A serine at the start of a helix marks this site on acyl carrier protein from Bacillota, with hydrophobic and acidic side chains close by. Facing it is a 63-residue minibinder with three helices.

Target: MNQQIEQKVKKLLGEVLGIEDPLNEIRMDSDLIDDLAAESIDFIDIGFRLEKDFNLGKISMSDIFTPYLRDESSHDENKKLKNEKLEELKKYAHIKDDLLDEIERTKNSRALLKVKNLVYFVDWKLSNG

Starting binder: SLSEEELEELIERHKDRFGPLVEMLRRNDAEDIEEFLEEFGMDERVAEALMEVVEERAAEEDQ

Predicted starting complex, target first:
């Protein structure tokens, strides 16, 4: 894990979300919504700042979190991610094996809302793009 | 739809986010941004009203 990218992402999140000591208060496993209280509009701001702070070019939130995260048709009646969508997640090069393994075990795509997924995306984007 | 008071409160609450939203509108369809906001928990009526304000501000900047 690139520690400089991790620190910059945490500082960015502190600015968007009003967290005073982001390097100490934000964990790589923190959930953006449940742990850090991000609202839907904060994700737009996060995306915008990721583009500017890392000079990433145009990105979309679906590139980072996938279109399946909160999509009802991607989930069964028990709110578990459908198996065909699990296979689609493997097409996203930034989603590392630790996140894929967790999602496969739990059938819960919420792991994509972890801070480390943002860090993985930025690291991947800077390497490939 | 939102009342005038509700709309004014929405605008004031998110006033610092319209810059980013206008920029996203220039690169994406408004429908795609609205769908994203709803996907991440924003009420449909609120997302629609917010995007209407964003579109108006984008048009004003194009003057």
């Amino acid at each position: 894990m690139n520690q400089q990218i991790e620190q910059k992402v945490k500082k960015l999140l502190g600015e968007v979300l009003g967290i005073e000591d982001p390097l100490n208060e934000i964990r790589m496993d923190s959930d953006l919504i449940d742990d850090l209280a991000a609202e839907s509009i904060d994700f737009i701001d996060i995306g915008f700042r990721l583009e500017k702070d890392f000079n990433l070019g145009k990105i979309s939130m679906s590139d980072i979190f996938t279109p399946y995260l909160r999509d009802e048709s991607s989930h069964d009646e028990n709110k578990k991610l459908k198996n065909e969508k699990l296979e689609e997640l493997k097409k996203y090069a930034h989603i590392k094996d630790d996140l894929l393994d967790e999602i496969e075990r739990t059938k819960n795509s919420r792991a994509l809302l972890k801070v480390k997924n943002l860090v993985y995306f930025v690291d991947w984007k800077l390497s490939n793009g | 739809s939102l009342s005038e008071e509700e709309l004014e409160e929405l605008i004031e609450r998110h006033k610092d986010r319209f810059g980013p939203l206008v920029e996203m509108l220039r690169r994406n369809d408004a429908e795609d941004i609205e769908e994203f906001l709803e996907e991440f928990g924003m009420d449909e009526r609120v997302a629609e009203a917010l995007m209407e304000v964003v579109e108006e501000r984008a048009a004003e900047e194009d003057q």

All structures here are computed, and the effect of each edit is inferred from those predictions, not measured. Each round edits the best design so far, called the baseline.

What happens when the binder takes L21N, E39D and L50Y together? L21 rests against target I41 and I44, E39 lies against target R70, and L50 grazes target I41. Predicted binding is far weaker, and the variant has no reliable placement on the target. Putting polar asparagine against two isoleucines is a plausible cause, though the edits cannot be separated.

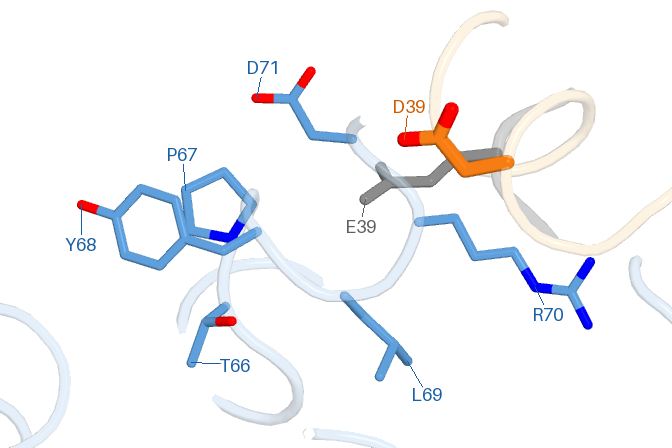
Binder E39D near target L69, R70 and D71, with the old side chain gray, the new one orange and target residues blue. Dashes in these pictures mark polar contacts in a single prediction; the discussion ignores those that don't recur across predictions.

How do R13Q, L37A and F40V fare? R13 has no lasting partner, L37 touches target S40 and I41, and F40 sits among target S40, F43, F65, L69 and R70. Predicted affinity decreases sharply, leaving the arrangement of the complex uncertain. Shrinking both hydrophobic side chains probably leaves too little to fill this surface.

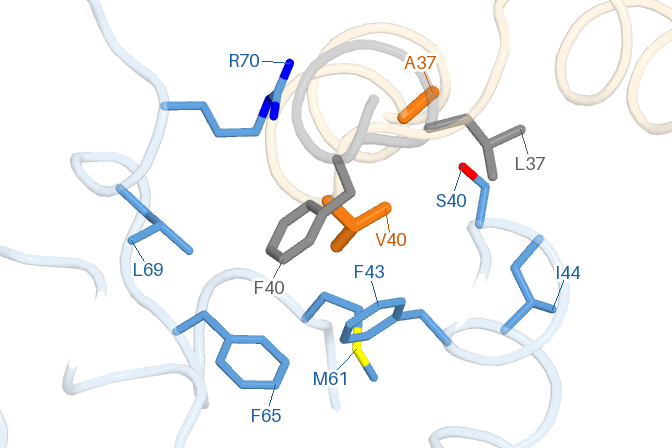
Binder F40V and L37A beside target S40, F43, F65 and L69.

What about R17S, P20A and F36H? R17 lies along target I41 and forms salt bridges with D42 and D45. P20 meets target F48, and F36 meets target F43, I44 and M61. Predicted binding is reduced, with no dependable model of the complex. Serine cannot make those salt bridges and histidine is more polar than phenylalanine, so either could contribute.

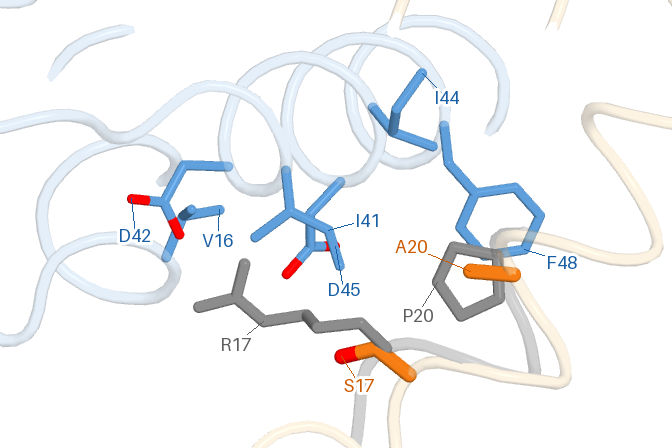
Binder R17S and P20A, laid onto the earlier design's pose, near target I41, D42, D45 and F48.

Where do N28L, F36N and E39A lead? N28 brushes target K58, F36 covers target F43, I44 and M61, and E39 touches target R70. Predicted binding is much weaker, and the binder's position is again unresolved. One suspect is asparagine at position 36, a poor chemical match for that greasy patch.

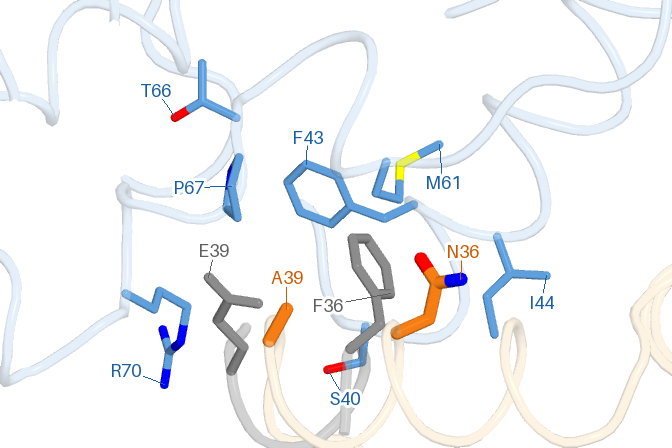
Binder F36N and E39A near target F43, I44, M61 and R70.

What do R17K, P20V and M24A do to the first helix? R17 pairs with target D42 and D45, P20 touches target F48, and M24 touches target I44. Predicted binding is improved, and all three edits enter the baseline.

K17 keeps the salt bridges and adds a hydrogen bond to the backbone of target V16. V20 spans target I44, D45 and F48, while A24 meets F48. Binder M42 gains target I41, although binder L21 loses I44. Broader coverage by valine may help, as may removing a proline from a helix, but no edit is tested alone.

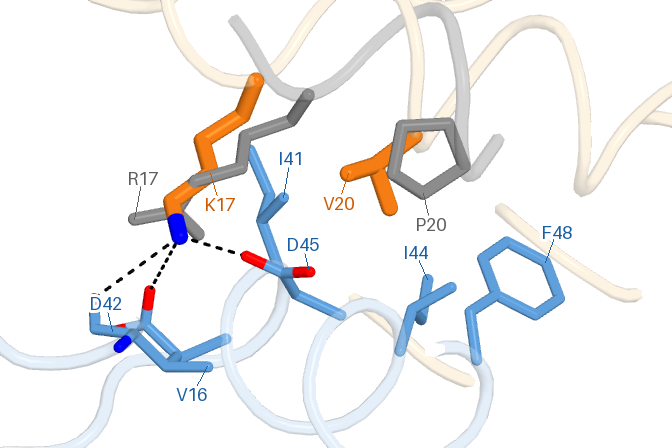
Binder R17K and P20V facing target I41, D42, I44, D45 and F48.

What follows from F40M alone? In this baseline, F40 contacts target S40, F43 and L69. Predicted affinity increases, so the edit is carried forward. M40 keeps those partners, reaches target F65 and makes a backbone hydrogen bond with S40. A long, flexible hydrophobic chain seems to settle here more easily than a rigid ring.

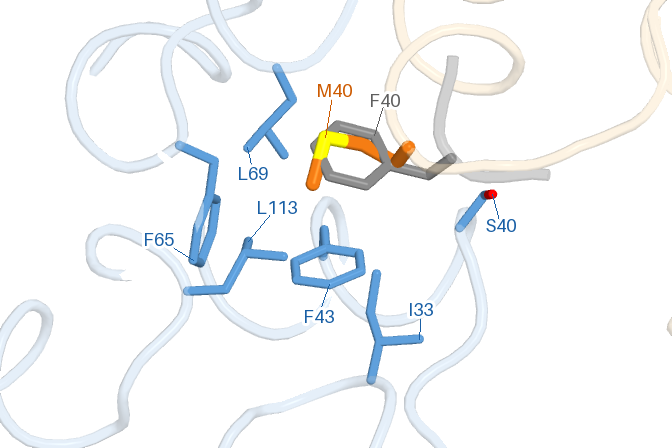
Binder F40M among target S40, F43, F65 and L69.

How does the interface respond to H14Y, A24G and R27Q? H14 touches target I41, and A24 touches target F48. R27 lies against target F48 and K58, pairing with E51 while close to K58's like charge. Predicted binding falls steeply.

Y14 still meets I41, but G24 hardly reaches F48, and Q27 retains only a backbone hydrogen bond with K58. Binder V20 loses target I44, and binder L37 and M40 lose their backbone bonds with target S40. The missing salt bridge and thinner cover over F48 may together unsettle the fit.

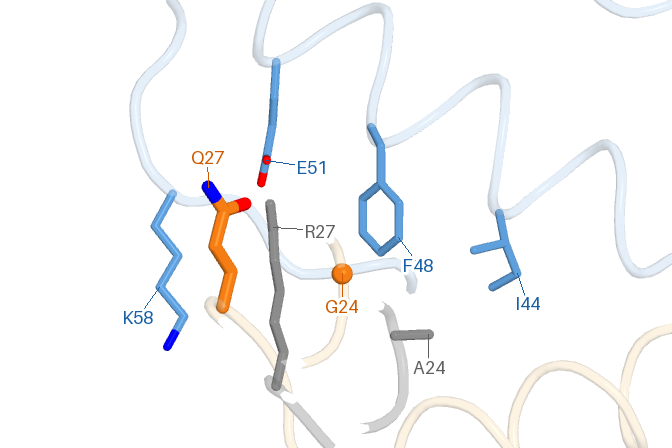
Binder R27Q and A24G near target F48, E51 and K58.

And if the edits are R27Y, I33A and F36Q? R27 engages target F48, E51 and K58, I33 skims target I44, and F36 covers target F43, I44 and M61. Predicted binding is weaker.

Y27 keeps only F48, and A33 has no stable partner. Q36 touches target S60 and M61, bonding to the latter's backbone, but leaves F43 and I44. Contacts along the first helix also rearrange. The new hydrogen bond apparently cannot offset the lost hydrophobic cover and salt bridge.

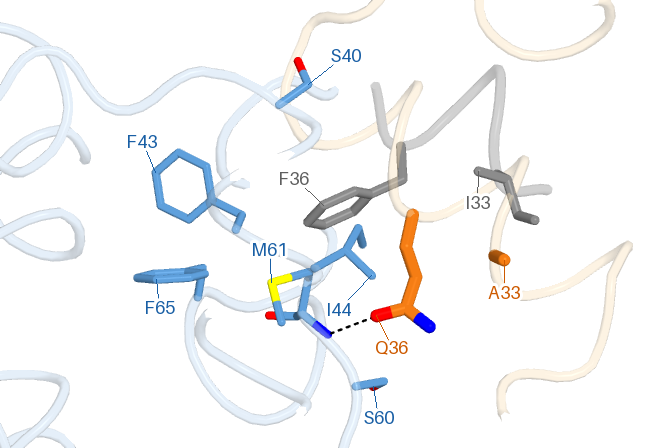
Binder F36Q and I33A near target F43, I44, S60 and M61.

What does reversing a charge with E23R do? E23 rests against target F48. Predicted binding is essentially unchanged, and the baseline stays. R23 touches the same ring, and binder F36 picks up target S62. Both side chains can offer a hydrocarbon stem to phenylalanine, which may explain why charge matters little here.

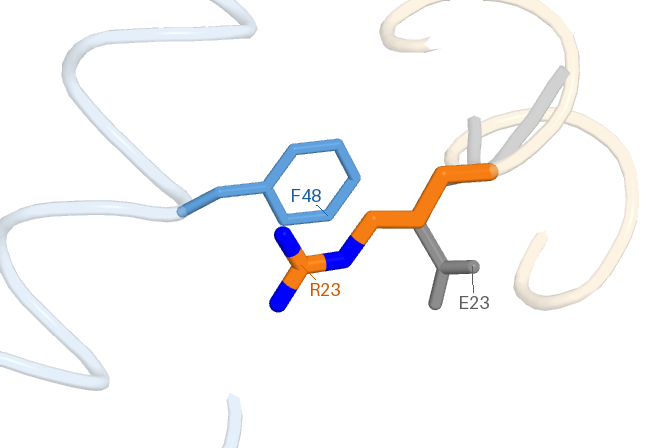
Binder E23R beside target F48.

What if E23R comes with L50I and A58K? E23 touches target F48, L50 now contacts target I41, and A58 has no regular partner. Predicted binding is far stronger, and all three edits join the baseline.

R23 stays on F48, neither I50 nor the binder's K58 steadily touches the target, and binder R27 gains a backbone hydrogen bond with target K58. Since E23R alone is neutral, the gain probably depends on one or both third-helix edits. The contacts do not explain its size.

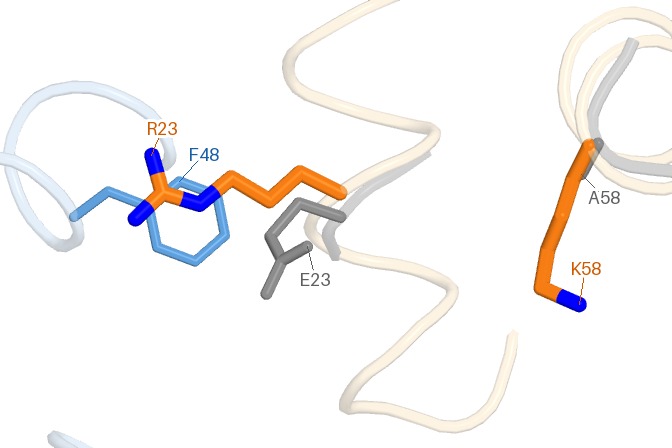
Binder E23R and A58K, with target F48 drawn.

What comes of G41Q, in the loop after the second helix? G41 lightly touches target S40 and R70. Predicted affinity drops sharply, and no trustworthy placement emerges. Glycine may allow a turn that glutamine resists, or there may be no room for a side chain.

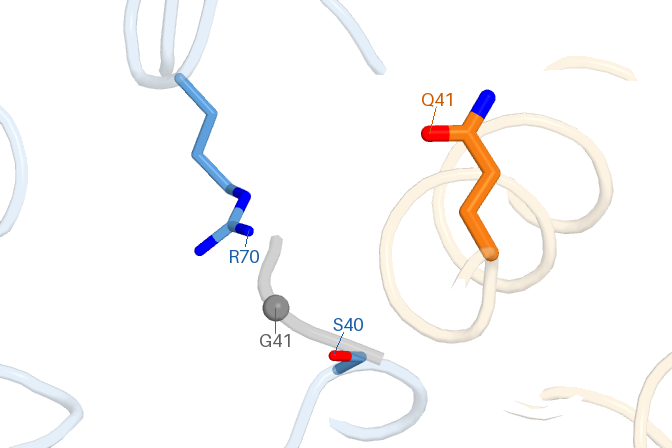
Binder G41Q, laid onto the earlier design's pose, near target S40 and R70.

How do F18M, I33L and V54A play out? Only I33 has even a glancing contact, with target I44. Predicted binding is greatly reduced. L33 meets I44 more fully, and M18 and A54 stay out of the interface. However, binder M40 loses target F65, and binder R27 loses its bond with target K58. Altered packing within the binder could be shifting these residues.

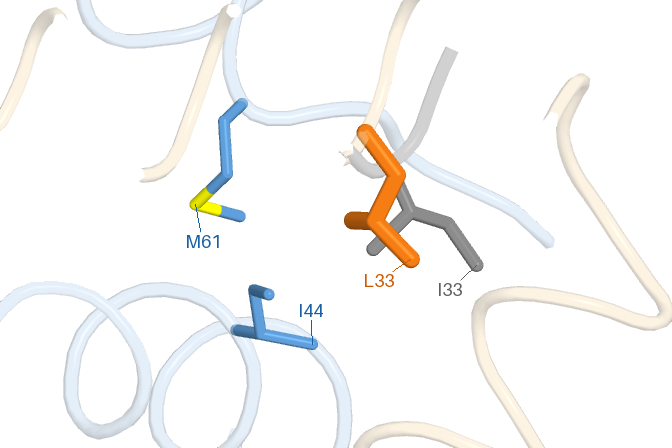
Binder I33L beside target I44 and M61.

What is the effect of M42Q? M42 lies against target S40 and I41, with a backbone hydrogen bond to S40. Predicted binding is much weaker.

Q42 hydrogen-bonds to S40 but gives up I41. Binder H14 gains a bond with target E39, while binder K17 loses its salt bridge there. Binder V20 also loses I41, and binder R27 its bond with target K58. Glutamine is about as long as methionine, so hydrophobic character is probably what counts.

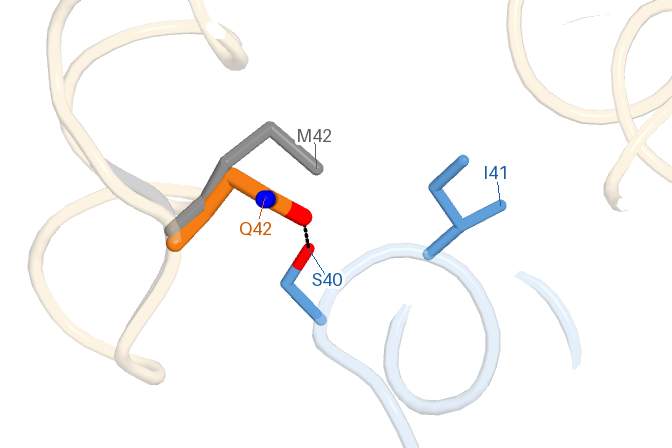
Binder M42Q beside target S40 and I41.

What results from D16G, R27E and M51V? D16 and M51 have no consistent target partners, whereas R27 touches target F48, pairs with E51 and bonds to K58. Predicted affinity decreases. E27 forms a salt bridge with target K58 but leaves F48 and E51, and the other two positions remain uninvolved. This may be a poor trade, although glycine could also weaken the first helix.

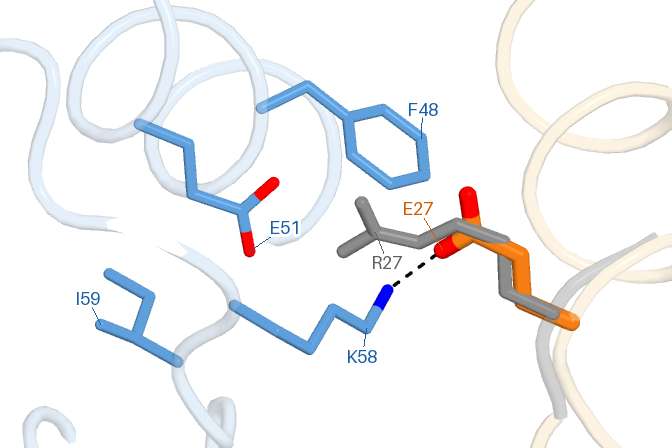
Binder R27E near target F48, E51 and K58.

What does H14M bring? H14 sits against target I41. Predicted binding is far weaker, and the complex cannot be modelled with confidence. Methionine ought to suit isoleucine, so that contact alone does not explain the result. Histidine's shape or polarity may matter near target E39.

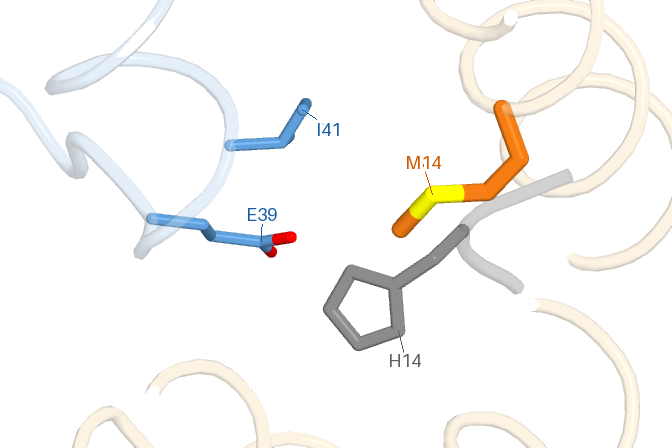
Binder H14M near target E39 and I41.

How does the design take D32G, F36H and E39L? D32 has no lasting partner, F36 covers target F43, I44 and M61, and E39 skirts target P67, L69, R70 and D71. Predicted binding is strongly reduced, with no settled binding geometry. A polar ring on the hydrophobic patch and a glycine in the helix are both plausible causes.

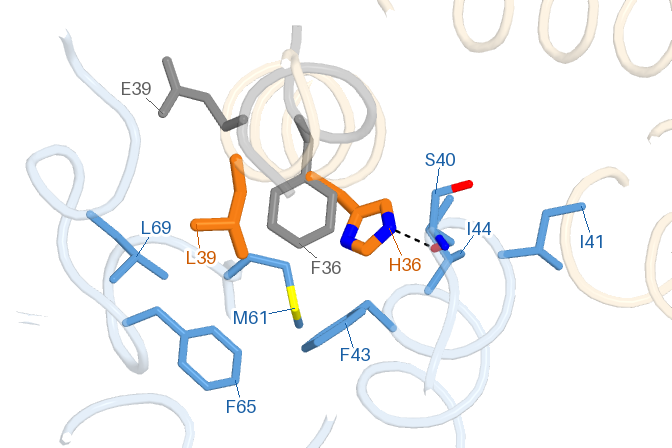
Binder F36H and E39L near target F43, I44, M61 and L69.

The best design overall comes from round ten and carries R17K, P20V, E23R, M24A, F40M, L50I and A58K. Its modelled interface is confident, and its predicted binding is far stronger than the starting design's.

Final binder: SLSEEELEELIERHKDKFGVLVRALRRNDAEDIEEFLEEMGMDERVAEAIMEVVEERKAEEDQ

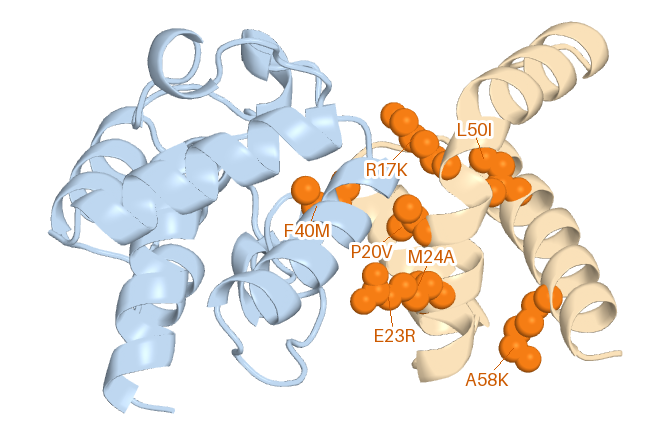
The final complex, with the target pale blue, the binder pale orange and side chains that differ from the start as orange spheres.

For this target, the predictions favor hydrophobic cover edged with positive charge. Binder L21, L37 and M42 surround target I41, joined by H14. Binder V20 stretches from I41 across I44 to F48, where A24 and the stem of R23 also rest. Binder F36 covers target F43, I44 and M61, and flexible M40 reaches target F43, F65 and L69. Backbone hydrogen bonds with target S40, K58 and R70 complete the fit. At the edges, binder K17 pairs with target E39 and D42, and binder R27 with target E51.

The clearest edits to avoid, each tested alone, are glutamine at binder positions 41 or 42 and methionine at 14. Combined edits also argue, less directly, against polar residues at 21 or 36, small ones at 37 or 40, and losing the positive charge at 17 or 27. Positions with no steady target contact deserve care too, since edits there accompany large predicted changes in both directions.